The target is the SUF system Fe-S cluster assembly protein from Alphaproteobacteria.

Target sequence: MNNIDTKIIKNDEINTNKLSISNDDLVNALKTVFDPEIPVDIYELGLIYNIDIIKNNIVEIKMTLTAPGCPVAEEMPGWVESAIKKVHGVEKVNVEMVFDPPWDMSLMSEEARLTLNMY

Starting binder: SIVREFQEFFFEIMEMIDEAKSKEELEEILKYYEEEKKRWLERLRKEGVSGPAEKQVKKNFENIEKEIMKRLNQ

The two are predicted to dock like this:
Amino acid sequence: MNNIDTKIIKNDEINTNKLSISNDDLVNALKTVFDPEIPVDIYELGLIYNIDIIKNNIVEIKMTLTAPGCPVAEEMPGWVESAIKKVHGVEKVNVEMVFDPPWDMSLMSEEARLTLNMY
Amino acid sequence: SIVREFQEFFFEIMEMIDEAKSKEELEEILKYYEEEKKRWLERLRKEGVSGPAEKQVKKNFENIEKEIMKRLNQ
């Protein structure tokens, strides 16, 4: 499936006057957000489908939820925005909730499975 | 759930740190945080929170503390 670390982050900025945004810093910020229903961070759960770093250091996130009726659907995008906007160099964050493809447990990383004792 | 409430607290405190305008404000935030951390730890214990949820909460305590100290050194 998609490589979460290196293939989901696209940086097409051509701007020598802007701070460089670290891919590792974006990932670490996302790891501070965890799903209260499945208490693992949203990055290891596979909820992040795409991260684009575009012009003027705008970060665009496409992400999903573990289920369409998830109780935290209202809060999660705000938490992601708050986490990403604190990353050095980020000027603006846009979070788009998407539901295609639907999430399922096969998208979880091996790390997430081990954390949940699903080995 | 306690985990949802903690996530709200985490982002609230991180916003307070980000908005602080002086070392005095950061020190006030640190005092507030230290009291809240004690209450959260007791609540986690009373409710029997362990395993993955406890691990994530403790990791985020570390993240708060790192950010406060980083800001105090600026």

All structures and binding effects described here are predicted by computation, not measured in a laboratory.

The mutant R4E+Q7V is predicted to bind far more weakly than the starting binder, which serves as the reference. Binder R4 forms a salt bridge with target E75, while binder Q7 lies against target F34 and W79. The mutant has no reliable bound model. Glutamate probably repels E75, but its effect cannot be separated from that of shortening Q7.

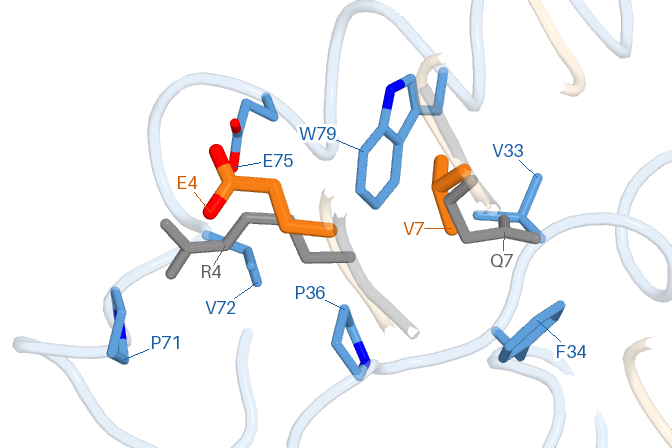
R4E+Q7V is overlaid on the reference pose near target F34, P36, E75 and W79, with old side chains gray, new ones orange and target residues blue. In every panel, a dashed line is a polar contact in that particular model; the text goes by what most predictions agree on, which may be fewer bonds.

S1Q+A53D is also predicted to bind much more weakly. Binder S1 only grazes target P36, whereas binder A53 rests on target P39. No dependable complex emerges, though forcing a charge against that nonpolar proline ring is a plausible cost.

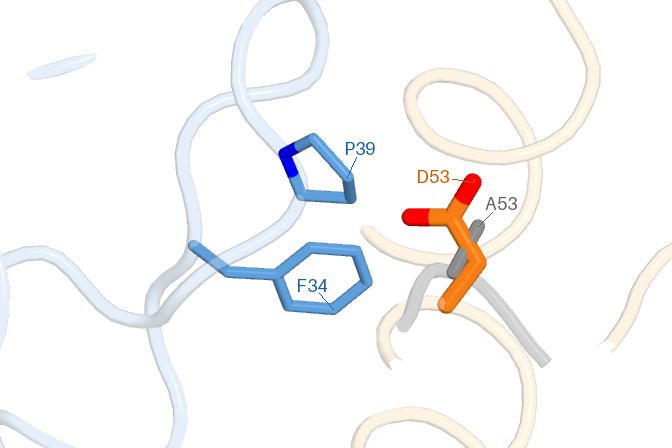
A53D is shown with target F34 and P39.

With F11L+N63D, predicted binding is far weaker. Binder F11 sits among target V33, W79, S82 and A83, and binder N63 brushes target T32. The mutant's placement is uncertain. Leucine may fill the site less fully than the aromatic ring, or the added charge may be unwelcome.

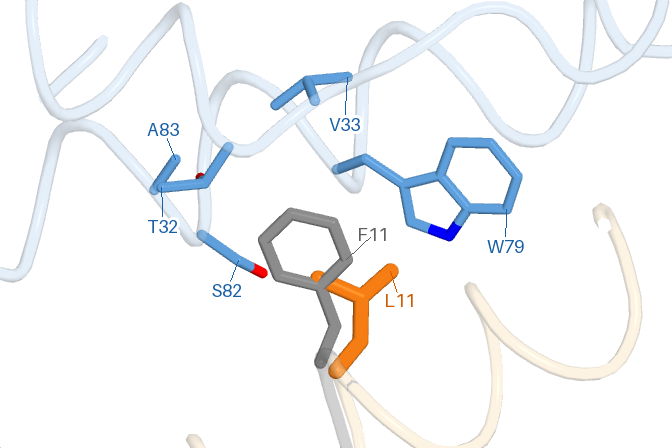
F11L is overlaid on the reference pose beside target V33, W79, S82 and A83.

F6Y+P52I is predicted to bind much more weakly. In the reference, binder F6 meets target F34, and binder P52 meets target T115 and L116. The new hydroxyl or the branched replacement for proline could disturb these contacts, but there is no trustworthy pose to show which.

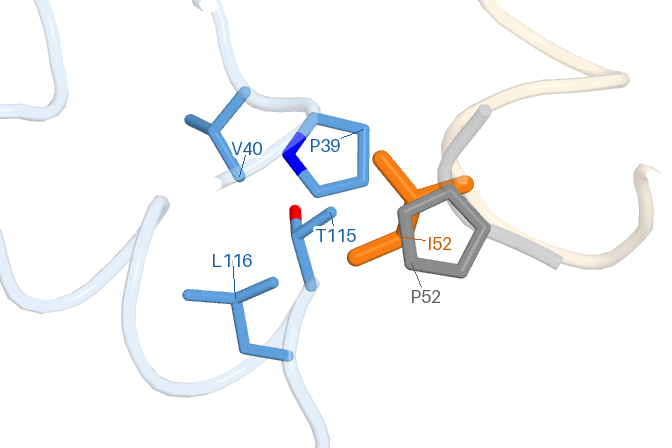
P52I is overlaid on the reference pose near target P39, T115 and L116.

E8L+D18R gives far weaker predicted binding. It removes binder E8 from beside the like charge of target E75, which should help, but puts arginine at a binder position that skims target K86. With no settled binding mode, repulsion from that lysine is only a possible explanation.

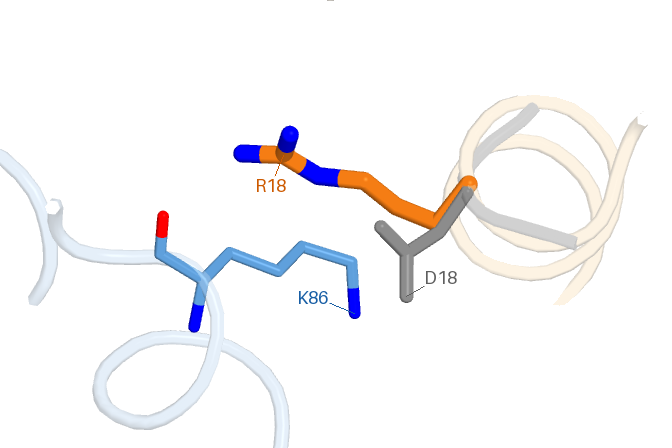
D18R is overlaid on the reference pose next to target K86.

E15F+V57I is predicted to bind far more weakly. Binder E15 forms salt bridges with target K85 and K86, while binder V57 hardly reaches target F34. The mutant cannot be placed reliably, and losing the acid opposite two lysines seems the likelier cause.

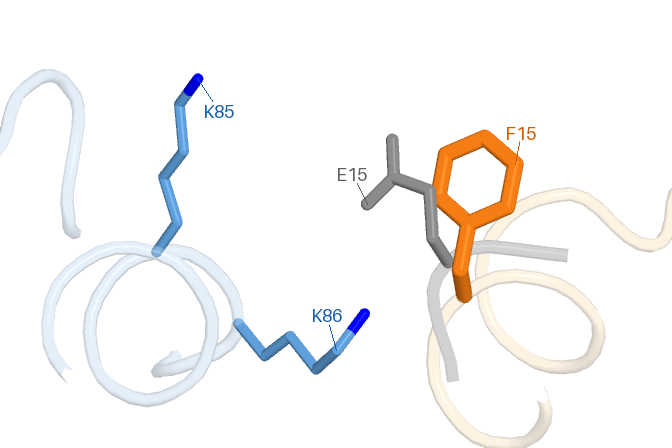
E15F is shown with target K85 and K86.

For E8I+F11S, the prediction is again much weaker binding. Isoleucine removes the binder's negative charge near target E75, but serine is small and polar, and is unlikely to replace a phenyl ring against target V33 and W79. No convincing complex is available to confirm this reading.

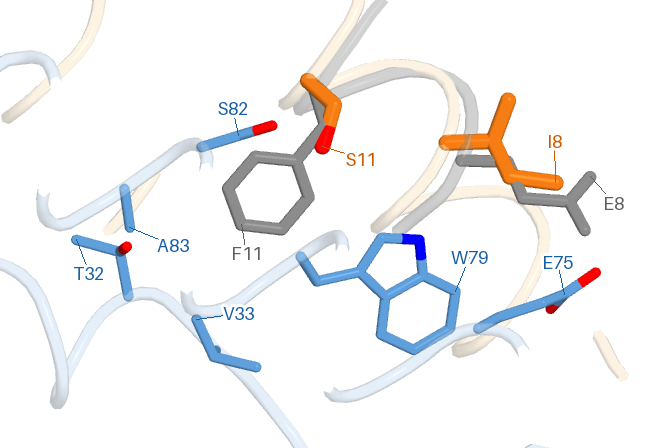
E8I+F11S is shown with target V33, E75, W79 and A83.

M14W+P52Y is predicted to bind far more weakly. Binder M14 lies along target K86, and binder P52 against target T115 and L116. Both changes introduce large rings that may crowd these surfaces, although the mutant's bound arrangement is unresolved.

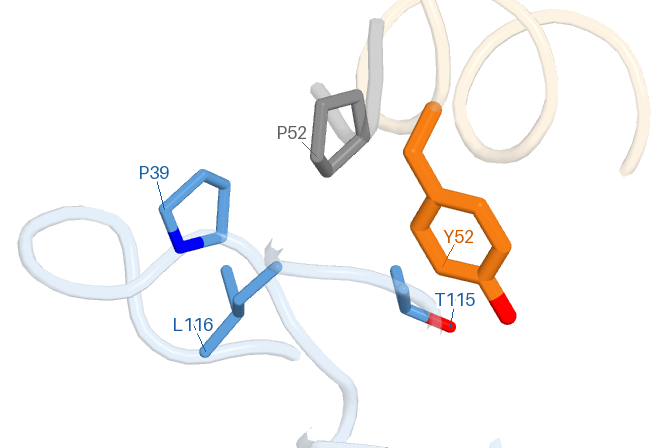
P52Y is overlaid on the reference pose beside target P39, T115 and L116.

V3L+Q56M is predicted to bind more tightly and becomes the reference. Binder L3 keeps valine's contacts with target F34 and P36. Binder M56 still touches target F34 and also reaches V40 and D41. A flexible, nonpolar side chain may cover this loop better than glutamine does, though either change could supply the gain.

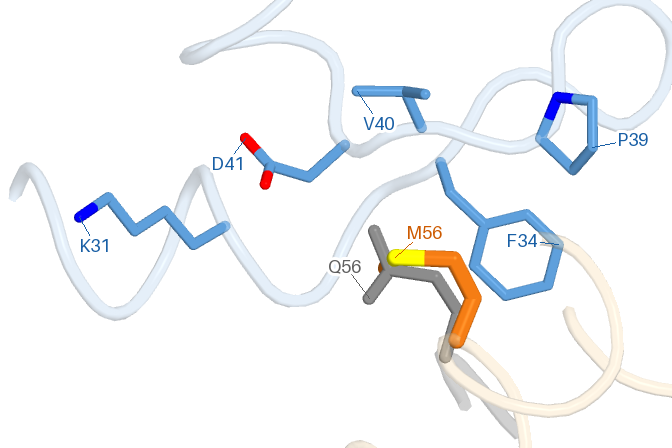
Q56M is shown with target F34, V40 and D41.

F11M+M56F is predicted to bind much more weakly than this new reference. It takes the binder's ring away from target V33 and W79 and puts a rigid ring where methionine meets target F34, V40 and D41. No reliable pose results. Both positions stay hydrophobic, which suggests that shape matters for at least one.

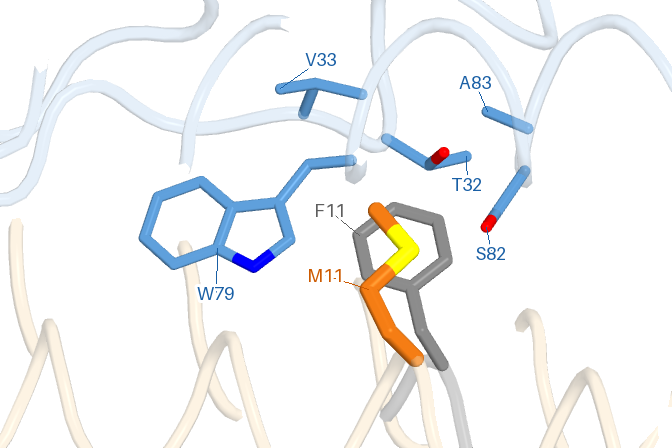
F11M is shown among target V33, W79, S82 and A83.

Predicted binding is far weaker for F11I+N63D too. It yields no dependable complex, echoing the leucine version. Poorer filling of the site by target V33 and W79 would fit every replacement of binder F11, but each comes with a second change, here an acid near target T32.

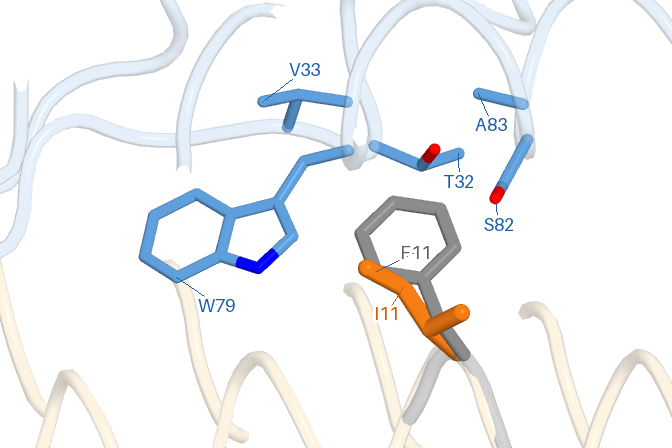
F11I is shown with target T32, V33 and W79.

E8N+N63V is predicted to bind more tightly, and both changes are carried forward. Binder N8 keeps glutamate's packing against target W79, sheds the like charge near target E75, and hydrogen bonds to both. Binder V63 settles against target T32, which asparagine only brushed. Relieved repulsion and closer packing may each contribute.

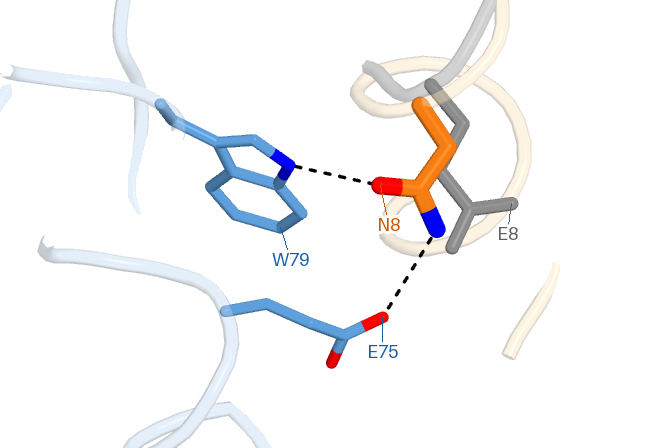
E8N is shown with target E75 and W79.

R4W+N8Y is predicted to bind far more weakly. Binder W4 touches target P36, V72 and W79 but loses arginine's salt bridge to target E75. Binder Y8 hydrogen bonds to target E75 but no longer to W79. Elsewhere, binder S1, L3 and Q7 gain contacts, while binder P52 and A53 lose target L116 and P39, respectively. The new contacts apparently cannot make up for those lost.

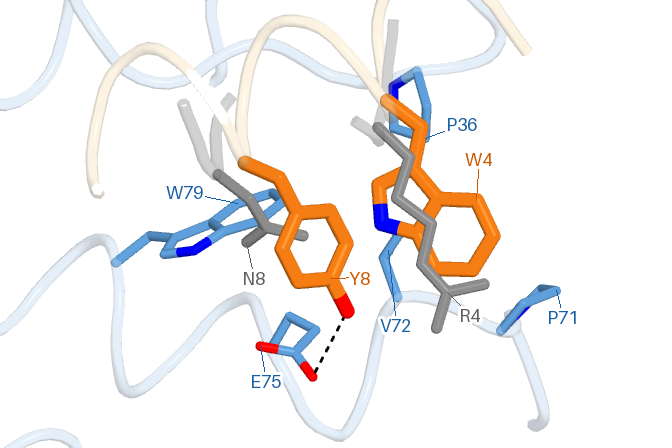
R4W+N8Y is shown with target P36, V72, E75 and W79.

A53G+K59D is predicted to bind about as tightly as the reference and is not kept. Binder G53 scarcely reaches target P39, and binder D59 loses lysine's hydrogen bond to the backbone of target K31. Binder M14 also leaves target K86. New contacts from binder R4, Q7 and P52 may compensate, or the lost ones may matter little.

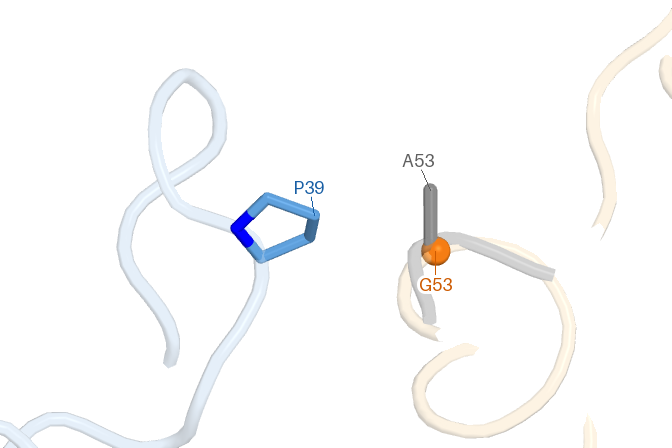
A53G is shown beside target P39.

E15D+F61L is predicted to bind more tightly and becomes the reference. Binder D15 keeps the salt bridge to target K86 and adds a hydrogen bond to target S82, so the shorter acid may fit this helix better. Binder R4, Q7 and D18 gain contacts with target P36, the T32 backbone and K86, respectively. Binder position 61 makes no lasting target contact before or after, but an indirect effect remains possible.

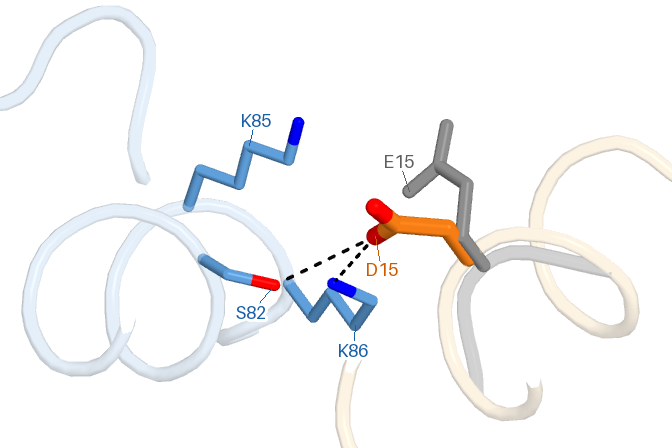
E15D is shown with target S82, K85 and K86.

L3S+F6Y gives much weaker predicted binding. Binder S3 retains target P36 but loses F34, which binder Y6 still touches. Binder N8 stops packing against target W79, and the hydrogen bonds from binder D15 and K59 disappear. Reduced nonpolar cover of target F34 may loosen the interface, though F6Y, present in an earlier weakened mutant, could also be responsible.

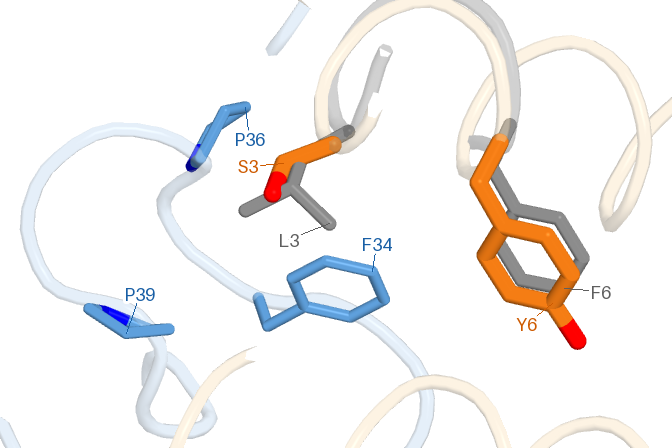
L3S+F6Y is shown with target F34, P36 and P39.

The best design overall carries V3L+E8N+E15D+Q56M+F61L+N63V. It is predicted to bind far more tightly than the starting binder, and its interface is modelled with confidence.

Final binder: SILREFQNFFFEIMDMIDEAKSKEELEEILKYYEEEKKRWLERLRKEGVSGPAEKMVKKNLEVIEKEIMKRLNQ

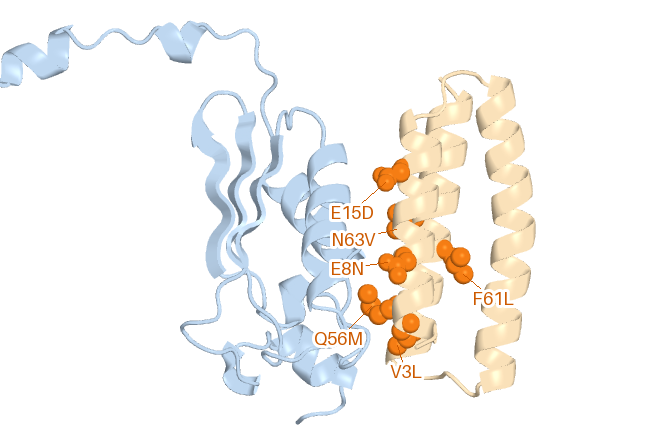
The final complex shows the target in pale blue and the binder in pale orange, with side chains that differ from the start as orange spheres.

The predictions favor a binder that covers two aromatic residues of this target, F34 and W79. Around F34, they favor nonpolar side chains at binder positions 3, 6 and 56, here leucine, phenylalanine and methionine. Beside W79 they favor phenylalanine at binder position 11, with binder Q7 spanning both target rings. Binder F10, N60 and V63 meet target T32, and the compact binder P52 meets target T115 and L116.

Among polar binder positions, the predictions favor arginine at 4 opposite target E75, a neutral amide at 8 to hydrogen bond with target W79, and a short acid at 15 for target S82 and K86. Binder positions 53 and 59 tolerate glycine and aspartate together. The changes to avoid appear to be like charges facing target E75 or K86, an acid against target P39, loss of the ring at binder position 11, added hydroxyls around target F34, and new aromatic bulk at binder positions 4, 8, 14, 15, 52 or 56. Every mutant pairs two changes, so each single-position preference remains an inference.